# Fitting a nanobody to a mixed surface on Extensin

This site on Extensin, from Betaproteobacteria, poses a problem of mixed chemistry. Nonpolar side chains from helices, strands and loops lie close to acidic and basic ones. A binder has to cover the nonpolar surface while finding partners for the charges and backbone groups that it takes away from water.

The target sequence, which may be one domain of the protein: MKYFTLLQTLPEGRIYQTDLTPVVQFQDWLDDFEELLRQSPRFATVCTPMRLDKSPEQRTADRKLYLDWIRAHQPQLDAQCAAMLMVEPDPEIFAELQQQSSKLAVSLNVRYTLARTQDEALQLAAQALKQQFGA

The starting binder, a nanobody of 121 residues: EVQLVESGGGVVQPGGSLRLSCAASGFRFSIYTMSWVRQAPGKGPEWVSSIHGFSGTILYADSVKGRFTISRDNSKNTLYLQMNSLRPEDTALYYCARDLGHFFLSDIDVSSQGTLVTVSS

The two are predicted to dock like this:
């Protein structure tokens, strides 16, 4: 997988890092995510950075692809993905994301958890794996 | 109160130039992606250019690439659009807009009223 990197292996599952910044064709990232679903029965992801240097039209197109893909894979994600962490280190942008998170979750049918730092994201991911897949 | 106030529109002949300005207030200008959008009469909005607040990355629509230059001055909370080699099809209401440039947020949450640019012989 080109866009997902294994960060940790825990008894409860694996934590992968992903970065959308180098992704030119968003479908390539989704193909890698589908491969992740085939390879890893229990996982969480950490996505950094969250800001994209793309036009509004391209971001809208990519969001539609993402939303359609999530809906198509919802049973696998529910069974296998304990959390999708998004890291945002800027406190003002973090506050904006936090304020809009309920609207975004409903509107985009996306489940995500916010973190301020990479270390916090790893701790939250480990927590989520233990909660969902622990003994 | 968040405000965006644009200026610099007018009437110009084909091949001419104009420089648009957008003065921002009421928010941390430097962290937002700033965009120029135009709307020709009877048409929907068309994105023209963006300059990202975090990375500084600049993007242009194909229709303006090589002719328009976006810039910002964070010390003056001001966004600019230098428009060169203007064509009749550039005639539109031009407005500036802000967004966070974030994958999961709405793109534009505040925009200005607009300034008219007319390119005609």

Residues are numbered sequentially along each chain, without an antibody numbering scheme. All structures and binding effects here are computed, not measured.

At the outset, the binder's long third loop lays His102, Phe103 and Phe104 against the nonpolar region, while its Asp99 and Asp107 pair with target Arg59. Each step modifies the best design so far, called the baseline, and is compared with it.

## Valine in place of Leu100

With valine in place of binder Leu100, predicted binding goes down. Leucine rests against target Ile93 and Glu96, and its backbone forms a hydrogen bond to target Arg51. The variant cannot be placed reliably, so its contacts are unknown. Valine is shorter and branches nearer the backbone, and it may fail to reach the target helix. Leucine stays.

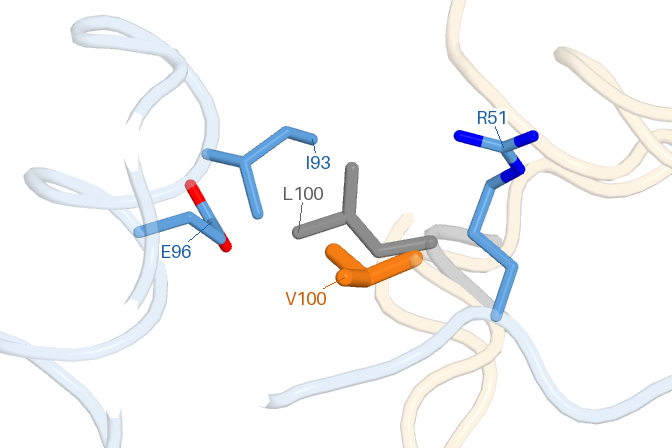
Valine in place of binder Leu100 near target Arg51, Ile93 and Glu96, with the old side chain gray, the new one orange and the target's residues blue. In every panel, a dashed line is a polar contact in that particular model; a bond that most other predictions lack is treated as absent in the text.

## Arginine in place of Ile31

Against the target, the variant with arginine in place of Ile31 is predicted to perform on par with the baseline. Isoleucine touches target Ile93 and hydrogen-bonds through its backbone to target Arg51. Arginine exchanges these contacts for a salt bridge to target Asp90, while binder Tyr32 takes up contact with Ile93. The gains and losses appear to cancel, and the replacement is not kept.

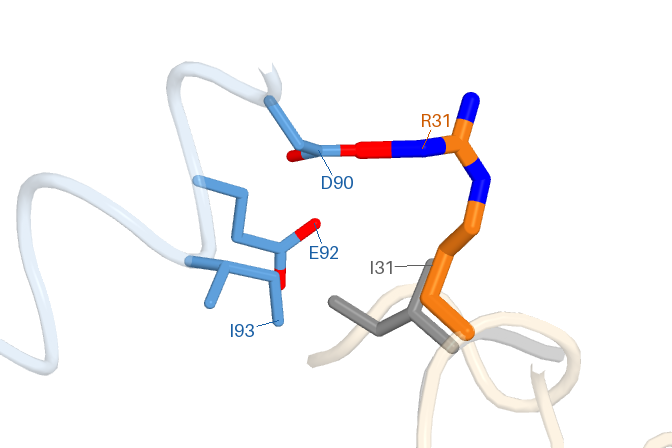
Arginine in place of binder Ile31, with target Asp90, Glu92 and Ile93.

## Histidine in place of Ile31 and lysine in place of Leu100

After receiving histidine in place of Ile31 and lysine in place of Leu100, the binder shows about the same computed affinity as the baseline. Histidine trades the isoleucine contacts for a hydrogen bond to target Asp90. Lysine loses the backbone bond to target Arg51, but still lies against target Ile93 and Glu96 and adds a salt bridge to the latter. Its long hydrocarbon stem may supply the reach that valine lacks.

Elsewhere, binder Arg98 pairs with target Glu92, while binder Asp107 loses touch with target Pro56 and Thr60. The separate effects of the replacements are unknown, and neither is carried forward.

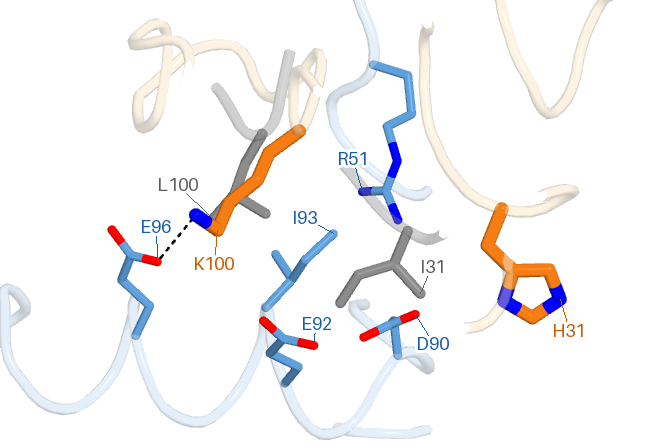
Lysine in place of binder Leu100 and histidine in place of Ile31, with target Arg51, Asp90, Ile93 and Glu96.

## Proline in place of Thr57 and leucine in place of Phe104

The variant with proline in place of Thr57 and leucine in place of Phe104 is modelled as a weaker binder. In the baseline, threonine touches and hydrogen-bonds to target Asp53, and phenylalanine sits among target Met50, Tyr66 and Met86. No dependable arrangement emerges for the variant. Proline removes a hydroxyl and constrains the backbone, while leucine offers less surface than a ring. Either or both could be responsible, and the baseline stands.

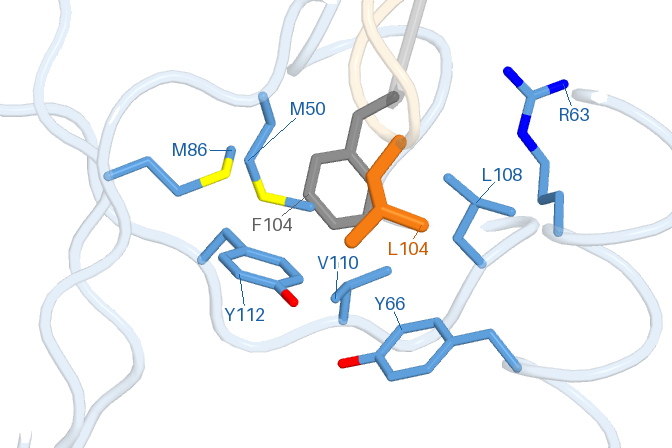
Leucine in place of binder Phe104, with target Met50, Tyr66, Met86 and Tyr112.

## Asparagine in place of both Gly101 and Ile108

With asparagine in place of both Gly101 and Ile108, the binder is expected to bind more tightly. Glycine offers only a backbone hydrogen bond to target Leu52. Asn101 also bonds to that residue's backbone and adds a bond to target Arg59, as suits an amide able to both donate and accept. Binder Tyr32 gains contact with target Glu92.

Binder position 108 has no lasting target contact before or after. The contacts therefore point toward Asn101, but this step does not isolate its effect. Both replacements enter the baseline.

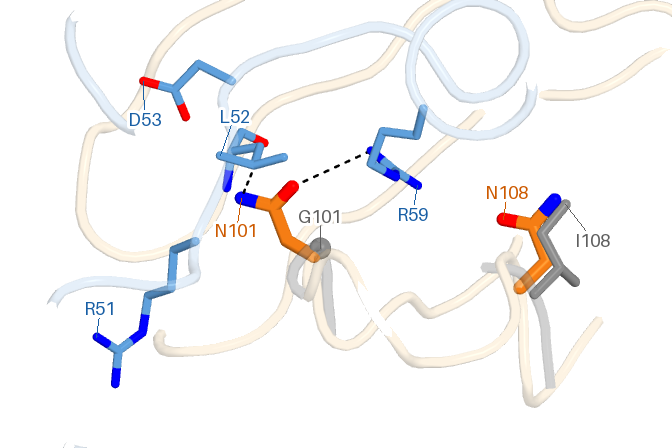
Asparagine in place of binder Gly101 and Ile108, with target Arg51, Leu52, Asp53 and Arg59.

## Methionine in place of His102

Predicted binding falls sharply with methionine in place of binder His102. Histidine lies against target Met50 and Leu97, whereas the variant has no reliable placement. Those nonpolar neighbors might seem to suit methionine, so the result suggests that the flat shape or polar nitrogens of the ring matter, perhaps in organizing the binder's loop. Histidine is retained.

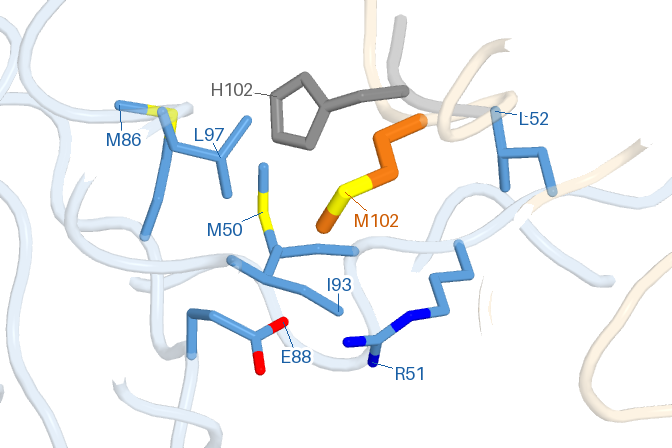
Methionine in place of binder His102, with target Met50, Ile93 and Leu97.

## Aspartate in place of Ser50

The variant with aspartate in place of Ser50 is predicted to perform worse against the target than the baseline. Serine only grazes target Pro56. Aspartate forms a salt bridge with target Arg59, and binder His102 gains a backbone hydrogen bond to target Arg63.

These gains do not explain the decline. One possibility is that stripping water from another carboxylate, in a region where the binder already has Asp99 and Asp107, costs more than the bridge returns. Serine stays.

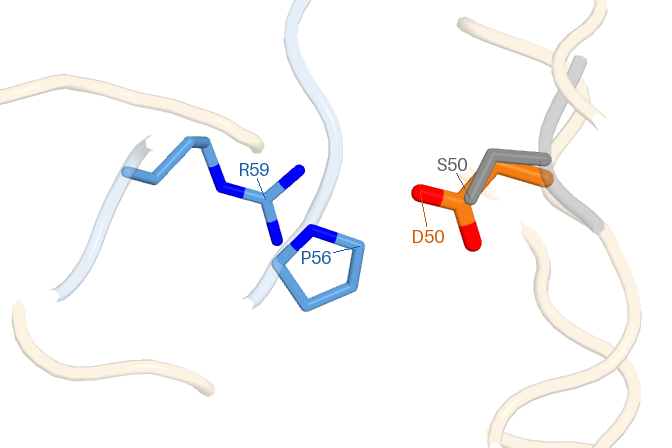
Aspartate in place of binder Ser50, with target Pro56 and Arg59.

## Isoleucine in place of Phe104

After isoleucine is put in place of Phe104, the binder roughly matches the baseline in predicted affinity. In this baseline the ring contacts target Met50, Tyr66, Met86, Leu104 and Tyr112, of which isoleucine keeps Tyr66 and Leu104. Binder Asn101 gains contact with target Leu52, and binder Ile31 loses contact with target Glu92. An aromatic ring thus seems dispensable here, but the replacement brings no advantage and is not kept.

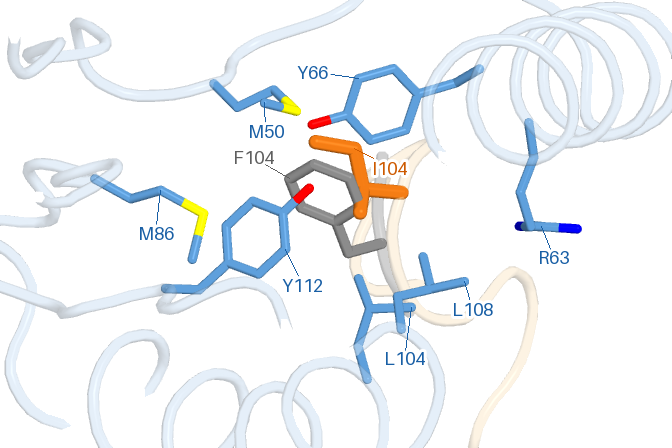
Isoleucine in place of binder Phe104, with target Met50, Tyr66, Met86, Leu104 and Tyr112.

## Tyrosine in place of Arg28

The variant with tyrosine in place of Arg28 is modelled as a severely compromised binder. Arginine forms a salt bridge with target Asp90, which neutral tyrosine cannot reproduce. The variant's position on the target is uncertain, so the cause could be the loss of positive charge beside an acidic patch or a poorly accommodated ring. Arginine remains.

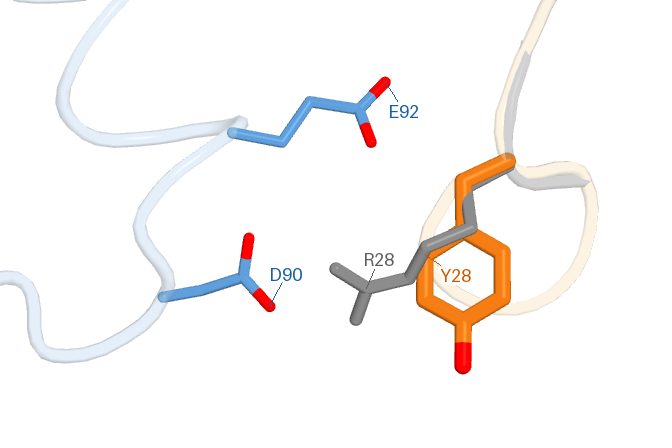
Tyrosine in place of binder Arg28, laid onto the earlier design's pose, with target Asp90 and Glu92.

## Aspartate in place of Phe103

With aspartate in place of Phe103, the binder is expected to bind less tightly. Phenylalanine nestles among target Phe26, Met50, Leu52, Asp62, Arg63 and Tyr66, and its backbone hydrogen-bonds to Met50 and Arg63. Aspartate makes only glancing contacts.

Binder Phe104 picks up target Phe26 and Arg63, but binder Asn101 loses its bond to target Leu52, and binder Tyr32 parts from target Glu92. A small, charged side chain probably leaves this largely nonpolar pocket unfilled and disturbs its surroundings. Phenylalanine stays.

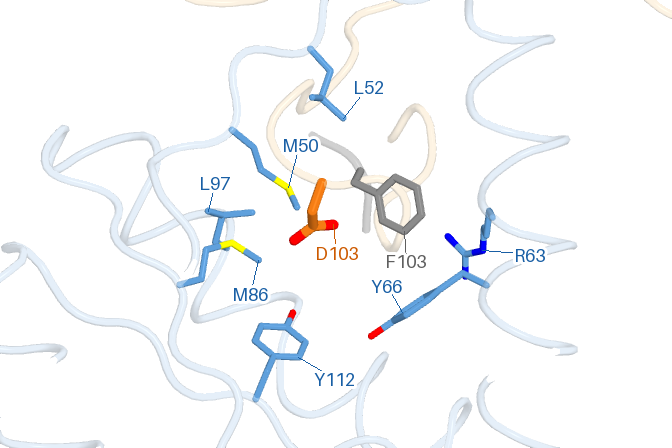
Aspartate in place of binder Phe103, with target Met50, Leu52, Arg63 and Tyr66.

## Phenylalanine in place of His52

With phenylalanine in place of binder His52, predicted binding goes up. Histidine rests on target Asp53, and phenylalanine extends that contact to target Lys54. Binder Asn101 also gains a hydrogen bond to Asp53. Even charged residues present carbon surface, and the larger, less polar ring may cover this stretch of target loop better. Phe52 joins the baseline.

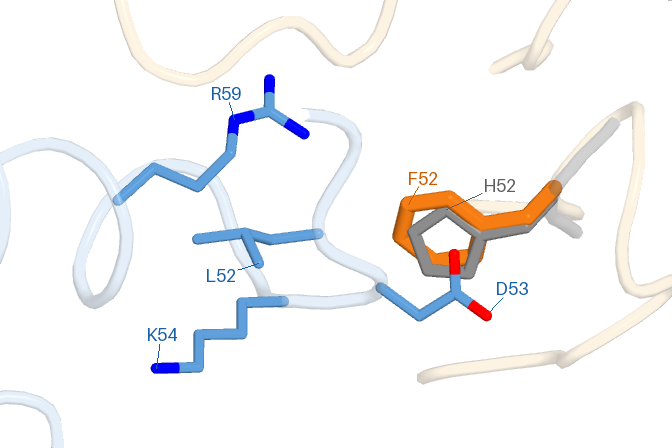
Phenylalanine in place of binder His52, with target Leu52, Asp53, Lys54 and Arg59.

## Aspartate in place of Ser55 and histidine in place of Leu59

Against the target, the variant with aspartate in place of Ser55 and histidine in place of Leu59 is predicted to perform far worse than the baseline. The binder's serine hydrogen-bonds to target Asp53, and its leucine touches target Lys54. The variant yields no trustworthy complex. Aspartate would set one negative charge against another, and histidine may fit poorly where leucine sits, but their contributions cannot be separated. Neither is kept.

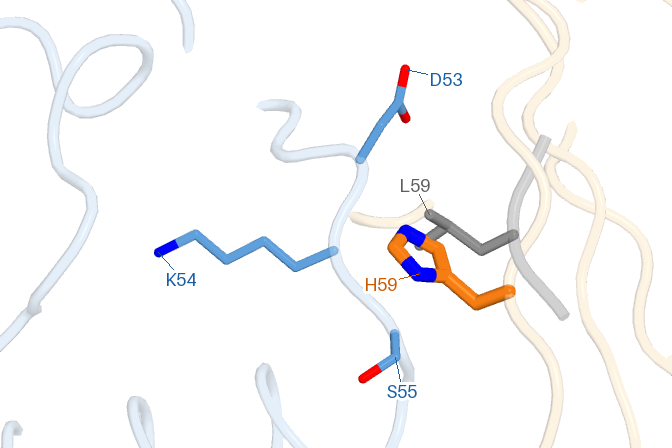
Histidine in place of binder Leu59, with target Asp53, Lys54 and Ser55.

## Arginine in place of Phe54

After arginine is put in place of Phe54, the binder's computed affinity is about level with the baseline. Phenylalanine lies against target Arg51 and Ile93, whereas arginine merely brushes Arg51. Other contacts shift in both directions: binder Ile31 gains a backbone bond to target Arg51, for example, while binder Phe103 loses contact with target Leu52. The ring at binder position 54 appears nonessential, and the baseline is unchanged.

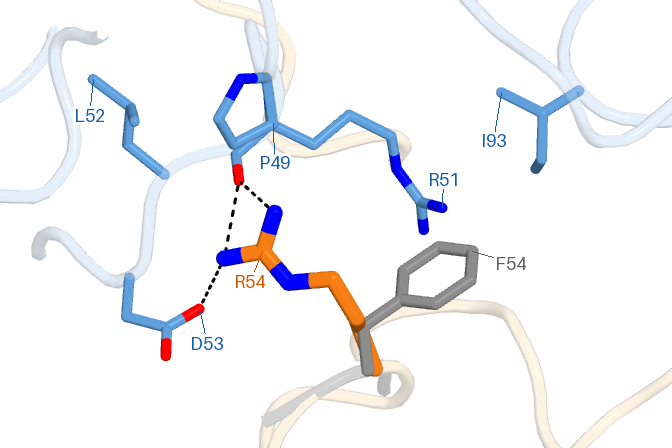
Arginine in place of binder Phe54, with target Arg51, Asp53 and Ile93.

## Phenylalanine in place of Leu59

The variant with phenylalanine in place of Leu59 is modelled as a much weaker binder. Leucine touches target Lys54, while phenylalanine spreads across target Asp53, Lys54 and Ser55. Binder Asn101, however, loses its hydrogen bond to Asp53. Broader contact need not mean better fit: a rigid ring may crowd this target loop, a reading also compatible with the earlier histidine variant. Leucine is retained.

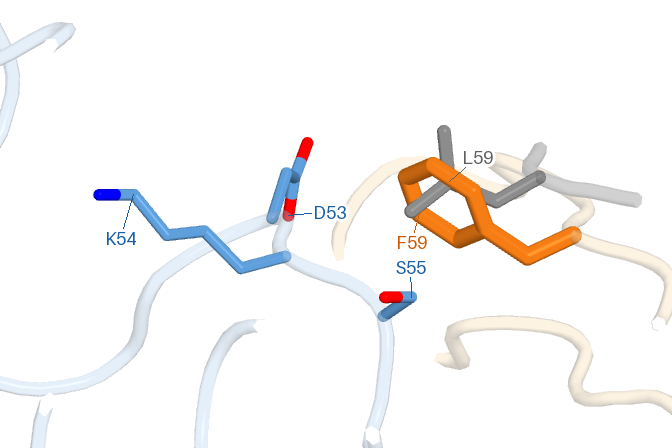
Phenylalanine in place of binder Leu59, with target Asp53, Lys54 and Ser55.

## Lysine in place of Tyr32

With lysine in place of Tyr32, the binder is expected to bind more tightly. Tyrosine touches and hydrogen-bonds to target Glu92. Lysine forms salt bridges with target Asp90 and Glu92, and binder Arg98 also pairs with Glu92. Binder Asn101 and His102 gain contact with target Arg51 and Ile93, respectively.

In exchange, binder Phe54 leaves those same residues, and binder Arg28 gives up its bridge to target Asp90, so that particular bridge is evidently dispensable here. Lysine seems to position positive charge better against the acidic patch, and it is carried forward.

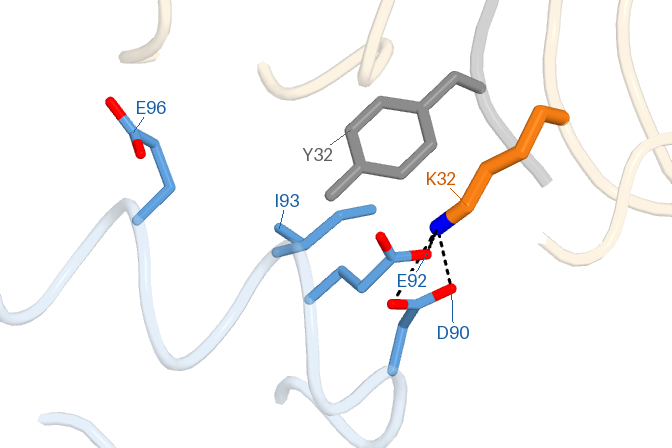
Lysine in place of binder Tyr32, with target Asp90, Glu92, Ile93 and Glu96.

## The resulting design

The best design overall carries lysine in place of Tyr32, phenylalanine in place of His52, and asparagine in place of both Gly101 and Ile108. It is predicted to bind far better than the starting nanobody, and its interface is modelled with confidence.

Its sequence: EVQLVESGGGVVQPGGSLRLSCAASGFRFSIKTMSWVRQAPGKGPEWVSSIFGFSGTILYADSVKGRFTISRDNSKNTLYLQMNSLRPEDTALYYCARDLNHFFLSDNDVSSQGTLVTVSS

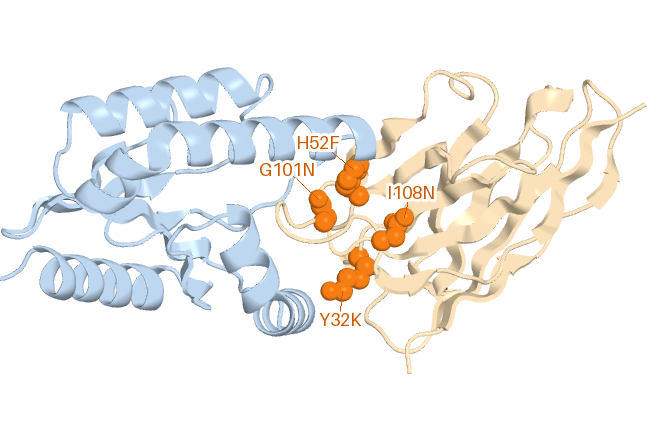
The whole final complex, with the target pale blue, the binder pale orange and the side chains that differ from the start as orange spheres.

## What this target wants from a binder

At the center, the predictions favor a binder loop that fills the nonpolar region around target Met50, Tyr66 and Leu97. It has histidine at 102, phenylalanine at 103 and a substantial nonpolar residue at 104, where isoleucine serves about as well as phenylalanine. Binder position 100 appears to need enough length to reach target Ile93 and Glu96.

Around that center, they favor matched polar groups. Binder Lys32 and Arg98 meet the acidic patch at target Asp90 and Glu92, while binder Asp99 and Asp107 meet the basic patch at target Arg59 and Arg63. The target loop from Arg51 to Lys54 is best served by the binder's aromatic Phe52, aliphatic Leu59 and neutral hydrogen-bonding Ser55 and Asn101, the last introduced only together with Asn108.

On the binder, the predictions disfavor valine at 100, methionine at 102, aspartate at 50 or 103, tyrosine at 28 and phenylalanine at 59. They also disfavor Pro57 with Leu104, and Asp55 with His59, each tested only as a pair. An added salt bridge or a broader contact is not enough in itself, and the favored side chains appear to suit both the target and their neighbors in the binder.